# Designing a minibinder against a 2OG-Fe(II) oxygenase from Pseudomonadota

Target sequence: MPRADGGAPLSLDAERLAQADDDLLNLVVMNLFRPGTINLQKYFADSGAYPYWHCELHPSPEDQGESLHRVVLWTIYLNDKFREGETEFLYQRRKIVPKTGSLLIAPTAFTHTHRGNMPKGGDKYIATSWVLFRRRAAAG

Starting binder: MRRIRSRGSEPFLLLGRPFRITIEPSGPSDEESLRRLERAPDLAEAGVRVRIIIEPDGDPRRRVEFELR

Backbone model:
Amino acid sequence: MPRADGGAPLSLDAERLAQADDDLLNLVVMNLFRPGTINLQKYFADSGAYPYWHCELHPSPEDQGESLHRVVLWTIYLNDKFREGETEFLYQRRKIVPKTGSLLIAPTAFTHTHRGNMPKGGDKYIATSWVLFRRRAAAG
Amino acid sequence: MRRIRSRGSEPFLLLGRPFRITIEPSGPSDEESLRRLERAPDLAEAGVRVRIIIEPDGDPRRRVEFELR
Repeated sequence: MPRADGGAPLSLDAERLAQADDDLLNLVVMNLFRPGTINLQKYFADSGAYPYWHCELHPSPEDQGESLHRVVLWTIYLNDKFREGETEFLYQRRKIVPKTGSLLIAPTAFTHTHRGNMPKGGDKYIATSWVLFRRRAAAG
Repeated sequence: MRRIRSRGSEPFLLLGRPFRITIEPSGPSDEESLRRLERAPDLAEAGVRVRIIIEPDGDPRRRVEFELR
């Protein structure tokens, strides 16, 4: 059996993963993935934005490598009584128009560089987080 | 009155085996829910729960669930 922390001595290869029963698959998932902390964000009408192009997966000394484990970004739009306020994806050439209760899920890498456009005429509320790969304890 | 919709990722491969990540929120998402969120420190206190579902082979019968606050 793999170790609970997903330790290297029980490394998975394609054959072992292909043959895995439900119990092993469950252990694999629990040892590879973890949820992120959910952030509630408010963008004030006519002034709030996340205006620069960014992705979620990047090196950052501020989070000691945490951001390098982000697998997907997800966002729930909690209201929509405003104009604009889109989540805009640079390379997909898409503006995701907020609709109350809708959910966005996207990969975190630079291919999905995005920004949050300013909401007009009303405040914008979202809940957002990631799913991450689990970190391993640093050696030493 | 309105429900927060679930949504899944495109499938991705780990060591040749496909996996899908689905985000499954529940609870209200109307204006009353918004007013509660302005006073609550997290979604759970506002009555919104989020489950993260990992589906090996994209098979909902093989799902593993994580619940978030």

Every structure here is predicted, and every binding outcome is computed from those structures rather than measured.

## Step 1: Leu15 to Val, Asp42 to Val

The predicted binding outlook for these binder swaps is strongly negative, so the starting sequence remains the best design so far. Loop residue Leu15 lies against the target's Leu12, Asp13 and Ala14, while Asp42 only grazes target Leu40. Valine may lack leucine's reach, but the variant has no reliable pose to show it.

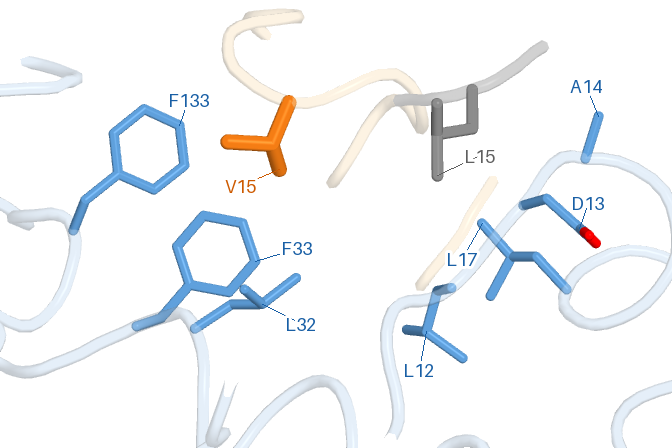
Leu15 to Val, overlaid on the earlier pose near target Leu12, Asp13 and Ala14, with the old side chain gray, the new orange and target residues blue. Here and below, any dashes link polar atoms that lie close in one sampled model; the text counts only contacts that most of the models share.

## Step 2: Ile54 to Leu, Phe66 to Val

Under these swaps, predicted affinity goes down. Ile54 and Phe66, on the third and fourth strands, both cover the target's Val29 and Phe33, and the ring also reaches Met30 and Pro35. Losing that ring plausibly exposes a hydrophobic patch, though the variant's placement is uncertain.

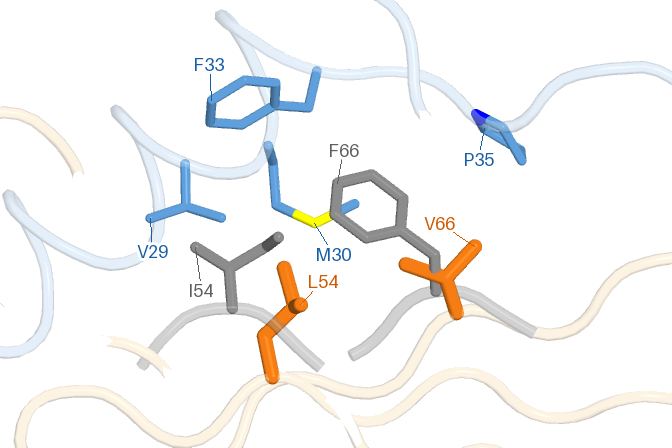
Phe66 to Val and Ile54 to Leu, with target Val29, Met30, Phe33 and Pro35.

## Step 3: Ile23 to Leu, Ile54 to Phe

Introducing this pair decreases predicted affinity and leaves the pose unresolved. Ile23, on the second strand, rests on the target's Trp74, Leu103 and Ile105. Both swaps keep hydrophobicity but give up isoleucine's strand-favoring beta branch, so shape may matter.

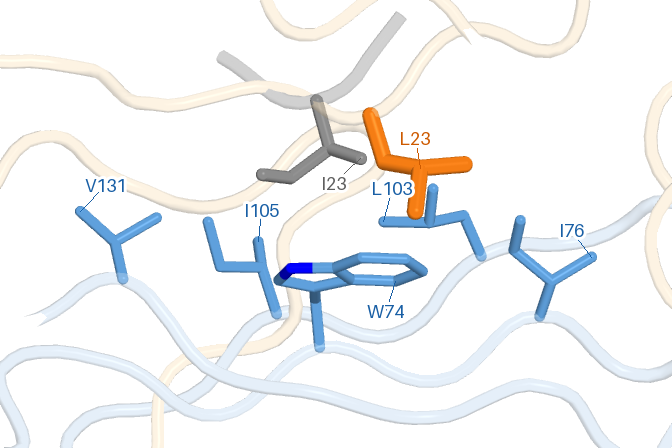
Ile23 to Leu, overlaid on the earlier pose near target Trp74, Leu103 and Ile105.

## Step 4: Ile52 to Glu, Pro56 to Ile, Leu68 to Gln

Binding drops sharply, per the model, with no dependable pose. Ile52 and Leu68 flank the target's Pro35, and Pro56 meets target Leu25. Glutamate at 52 would put a charge beside target Val131, probably a costly burial, though it is not tested alone.

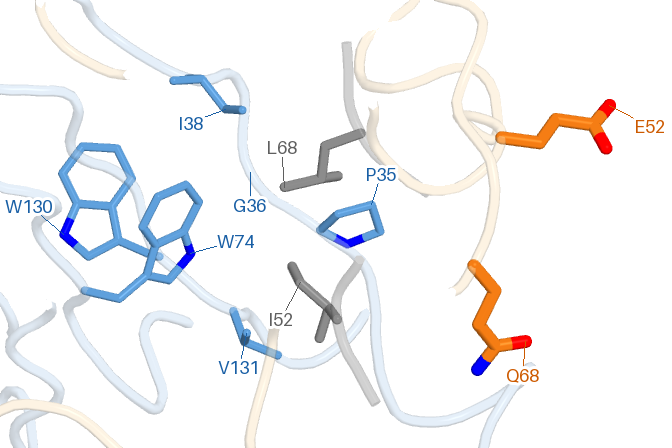
Ile52 to Glu and Leu68 to Gln, overlaid on the earlier pose near target Pro35, Ile38 and Val131.

## Step 5: Ile23 to Tyr, Ser29 to Leu, Ile52 to Phe

Once these swaps are made, the predicted interaction is undermined. Ser29 only brushes the target's Thr100 and Gly101, but both isoleucines sit on hydrophobic surface, where rings could crowd the fit. Without a trustworthy pose, that remains a guess.

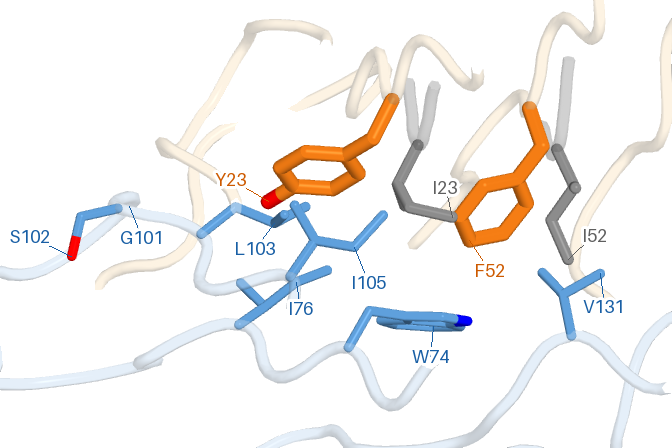
Ile23 to Tyr and Ile52 to Phe, overlaid on the earlier pose near target Trp74, Leu103 and Val131.

## Step 6: Arg17 to Phe, Leu34 to Val

This variant should bind less tightly than the best design so far, by prediction, and its position is unclear. Arg17 hydrogen-bonds to the backbone of target Leu17 and Ala18, which phenylalanine's ring cannot do. Valine also shortens the helix residue that meets target Asn79 and Tyr125.

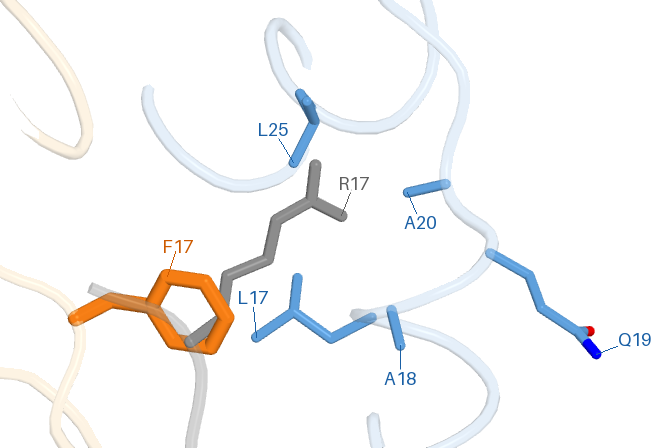
Arg17 to Phe, overlaid on the earlier pose near target Leu17, Ala18 and Leu25.

## Step 7: Leu14 to Ala, Leu15 to Val, Ser29 to Ala

The predicted outlook is strongly negative, without a credible pose. Leu14 and Ser29 touch the target only lightly, whereas Leu15 covers target Leu12 through Ala14. Val15 also features in step 1, making it the likeliest suspect.

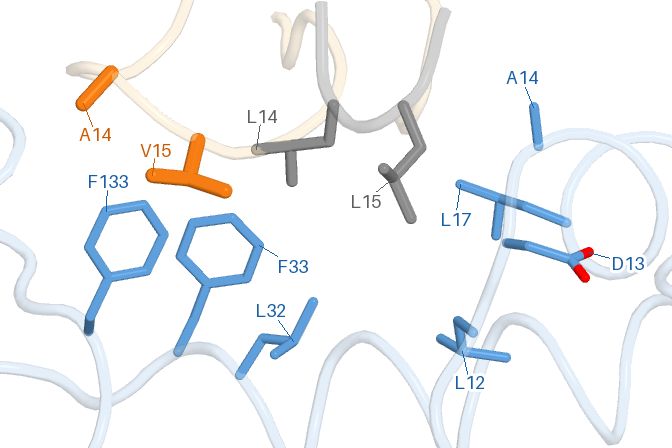
Leu15 to Val and Leu14 to Ala, overlaid on the earlier pose near target Leu12, Leu17 and Phe33.

## Step 8: Pro25 to Phe, Pro56 to Leu, Arg63 to Glu

Under these swaps, predicted affinity goes up greatly, and all three carry forward in the new best design so far. Where Pro25 met the target's Ile76 and Leu103, Phe25 spans Ile76, Leu78 and Ala127. Leu56 keeps target Leu25 and adds Val29, which Glu63 grazes; Arg63 had no lasting contact.

Replacing the prolines may both fill hydrophobic space and regularize the strands, but no swap can be credited alone. The pose also shifts: binder Leu14 and Phe19 gain target Phe133 and Phe33 respectively, while binder Phe12 leaves Phe33.

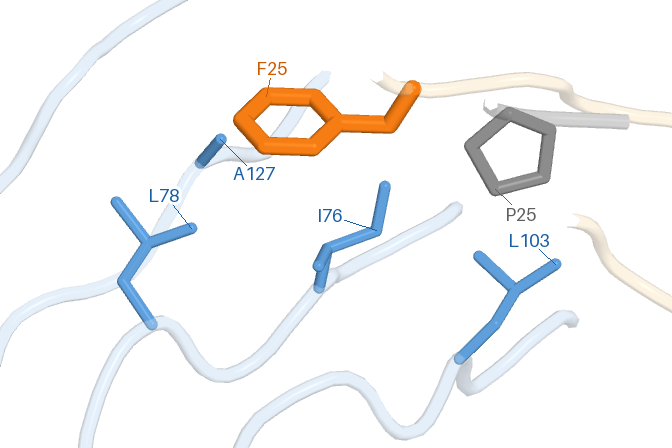
Pro25 to Phe, with target Ile76, Leu78, Leu103 and Ala127.

## Step 9: Ser6 to Ala, Val64 to Ile

Introducing this pair leaves predicted affinity essentially unchanged, and neither is kept. Ala6 meets target Leu103 as serine did. Ile64 adds target Val29 to its contact with Met30, to no evident benefit.

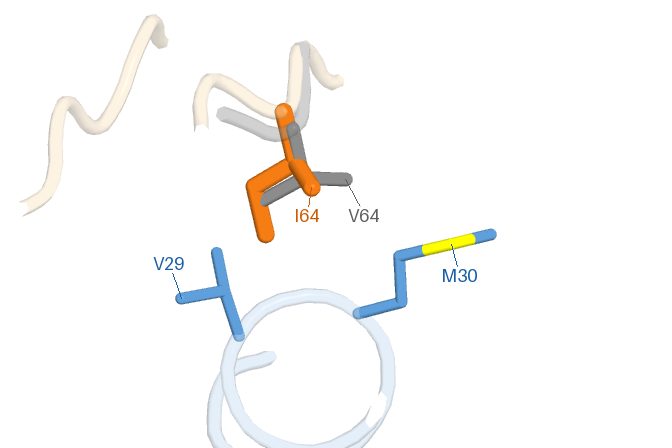
Val64 to Ile, with target Val29 and Met30.

## Step 10: Gly8 to Ala, Leu68 to Phe

Binding holds steady, per the model, and the best design so far stays. Phe68 covers the target's Pro35 and Ile38 just as leucine did, and Ala8 newly skims Ile105. Gains and losses along the binder's first strand may cancel.

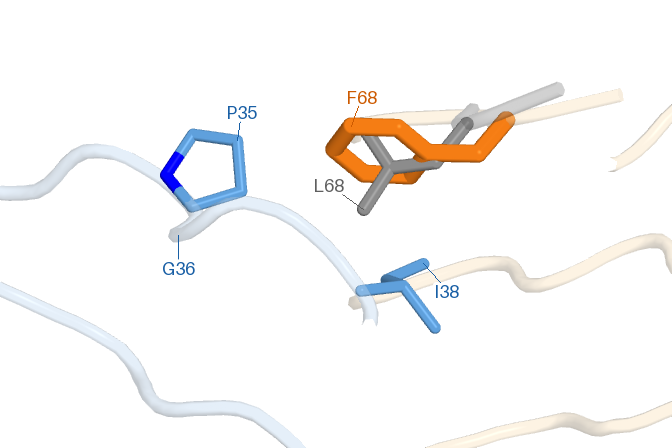
Leu68 to Phe, with target Pro35, Gly36 and Ile38.

## Step 11: Ile4 to Arg, Arg17 to Tyr

Once these swaps are made, the predicted interaction is badly undermined, and no convincing pose emerges. Arg4 brings charge where isoleucine lay against target Gly101. Tyr17, like phenylalanine earlier, may be unable to reproduce arginine's hydrogen bond to the backbone of target Leu17.

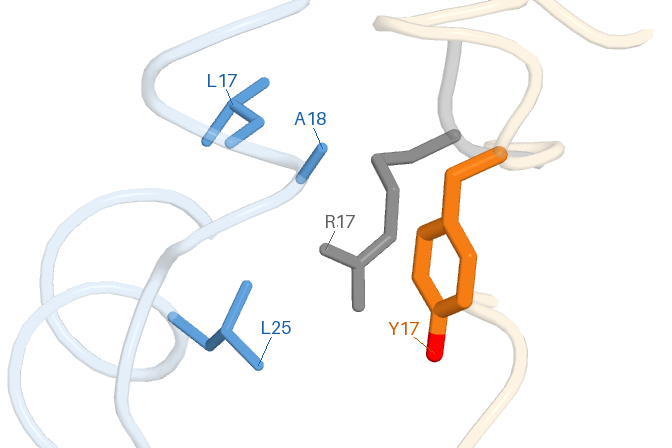
Arg17 to Tyr, overlaid on the earlier pose near target Leu17, Ala18 and Leu25.

## Step 12: Leu15 to Phe, Ser29 to Leu, Leu34 to Gln

This variant is expected to bind far less tightly, and cannot be placed reliably. Ser29 is peripheral, but Leu15 fits against the target's Leu12, Asp13 and Leu17, and Leu34 against Leu78, Asn79 and Tyr125. Bulk at 15 or polarity at 34 could each be responsible.

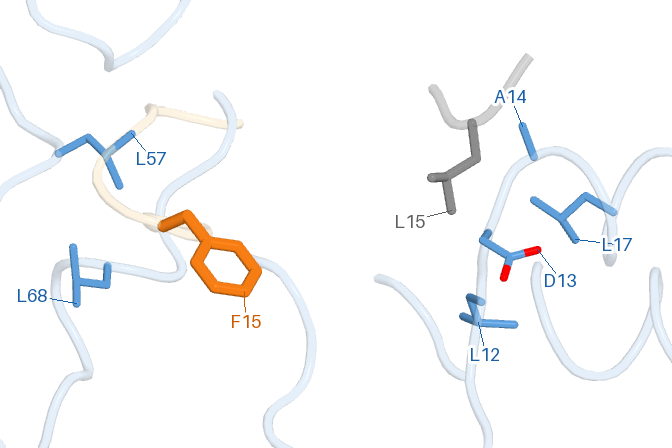
Leu15 to Phe, overlaid on the earlier pose near target Leu12, Asp13 and Leu17.

## Step 13: Leu15 to Ala, Val50 to Ile, Ile52 to Phe

The predicted outlook is strongly negative. Ala15 meets the target's Ala14 and Leu17 but loses Leu12 and Asp13. Ile50 keeps valine's partners, target Ile38 and Trp74, while Phe52 trades Pro35 and Trp74 for Val131. Binder Leu14 and Phe19 also lose their aromatic partners, suggesting a wider disturbance.

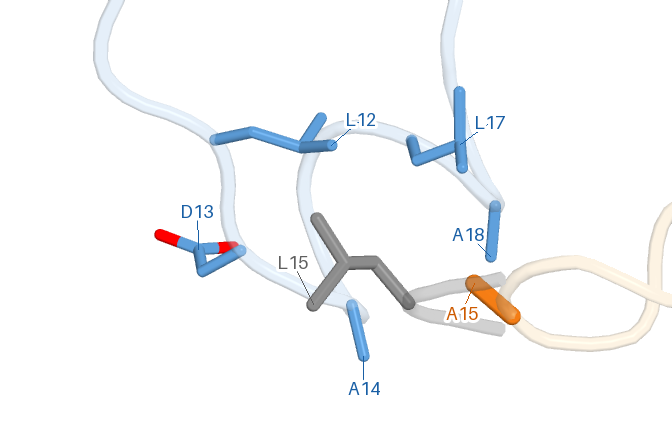
Leu15 to Ala, with target Leu12, Asp13, Ala14 and Leu17.

## Step 14: Leu34 to Arg, Arg62 to Gln

Under this pair, predicted affinity falls steeply, and the binder adopts a different pose. Arg34 finds no stable partner, abandoning the target's Leu78, Asn79 and Tyr125. Gln62 loses arginine's salt bridge to target Asp22 and lands on Ile38. Both original residues may help hold the binder in place.

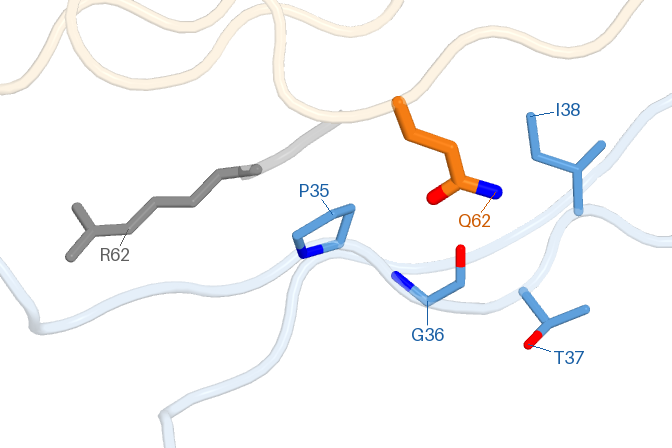
Arg62 to Gln, with the old binder overlaid on the new pose near target Pro35 and Ile38.

## Step 15: Ser29 to Thr, Leu68 to Gln

Introducing these swaps leaves predicted affinity about the same, so neither is kept. Thr29 settles against target Thr100, which serine only brushed. Gln68 retains the target's Pro35 and Ile38 and hydrogen-bonds to the Gly36 backbone. This tolerance hints that step 4 suffered from its other swaps.

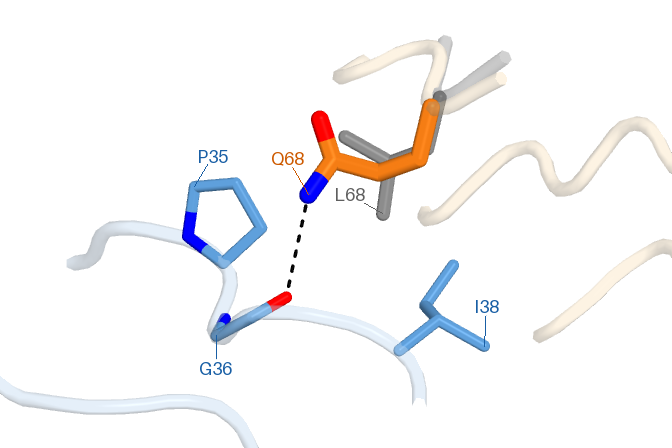
Leu68 to Gln, with target Pro35, Gly36 and Ile38.

## Step 16: Glu10 to Leu, Leu68 to Phe

Binding rises markedly, per the model, and both swaps enter the new best design so far. Glu10 had no persistent contact, whereas Leu10 lies against the target's hydrophobic Ile105. Phe68 keeps target Pro35 and Ile38. Binder Ser6 gains a hydrogen bond to the target's Gly101 backbone, and binder Phe12 regains target Phe33.

Since Phe68 brought no apparent gain in step 10, Leu10 is the likelier contributor, although it is never tested alone.

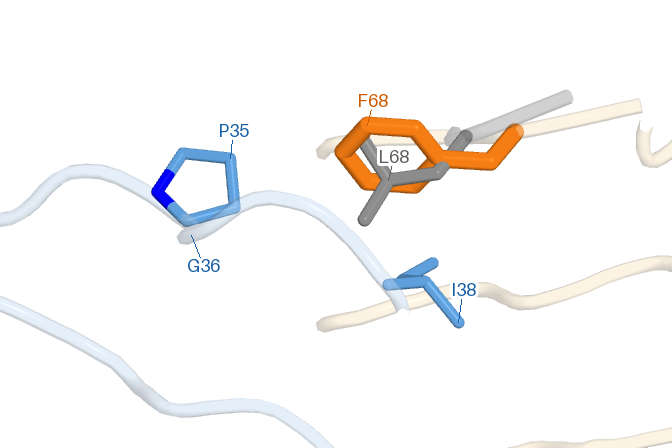
Leu68 to Phe, with target Pro35, Gly36 and Ile38.

## Step 17: Phe25 to Val, Ile52 to Glu, Leu56 to Ile

Once these swaps are made, the predicted interaction is severely weakened, with no secure pose. Valine probably cannot span the target's Ile76, Leu78 and Ala127, and Ile56 reshapes the side chain facing target Leu25 and Val29. Ile52 now makes only light contact, but glutamate would still face nonpolar neighbors.

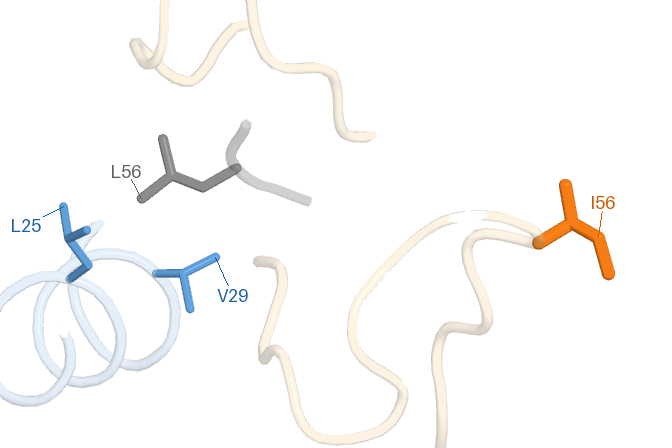
Leu56 to Ile, overlaid on the earlier pose near target Leu25 and Val29.

## Step 18: Glu63 to Leu, Phe66 to Trp

This variant is predicted to bind about as well as the best design so far, and is not kept. Leu63 remains marginal, near the target's Val29 and Met30. Trp66 extends from target Pro35 onto Phe33 and Arg34; the contacts do not explain why this gains nothing.

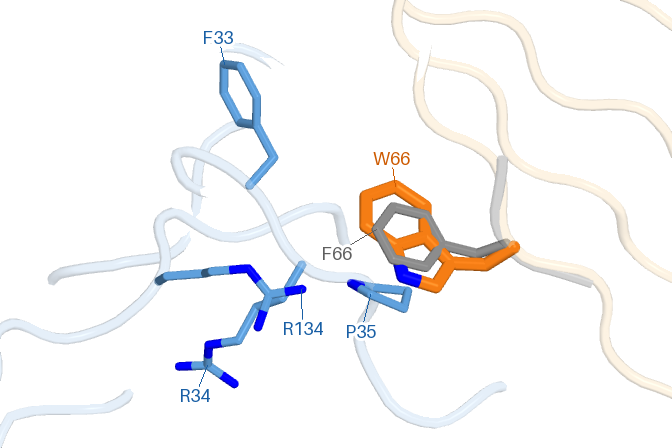
Phe66 to Trp, with target Phe33, Arg34 and Pro35.

## What this target wants from a binder

The overall best comes from step 16, with a confidently modelled interface and far better predicted binding than the start. It carries Leu10, Phe25, Leu56, Glu63 and Phe68.

Final binder: MRRIRSRGSLPFLLLGRPFRITIEFSGPSDEESLRRLERAPDLAEAGVRVRIIIELDGDPRREVEFEFR

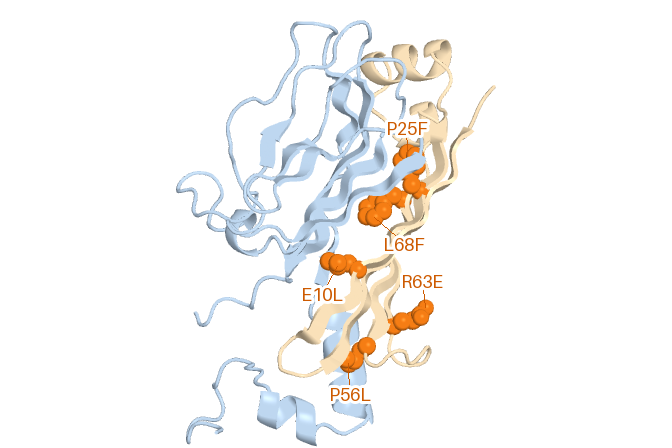
The final complex, with the target pale blue, the binder pale orange and side chains changed from the start as orange spheres.

The predictions favor a broad hydrophobic strand face: Phe25 over the target's Ile76, Leu78 and Ala127, Leu10 and Ile23 at target Ile105, Leu56 against target Leu25 and Val29, and Phe12, Phe19 and Ile54 around target Phe33. They also favor leucine at binder positions 15 and 34, and a ring at 66 beside target Pro35.

Around this face, they favor keeping Arg17 for its hydrogen bond to the target backbone and Arg62 for its salt bridge to target Asp22. Binder Glu31 and Glu38 likewise pair with target Lys81 and Lys42, though neither is tested. Position 68 accepts leucine, phenylalanine or glutamine, and 63 is also forgiving.

The predictions disfavor resizing Leu15, rings at 17, shorter or polar residues at 34, and charge or bulk at 52. Because swaps always come in groups, each of these preferences is an inference.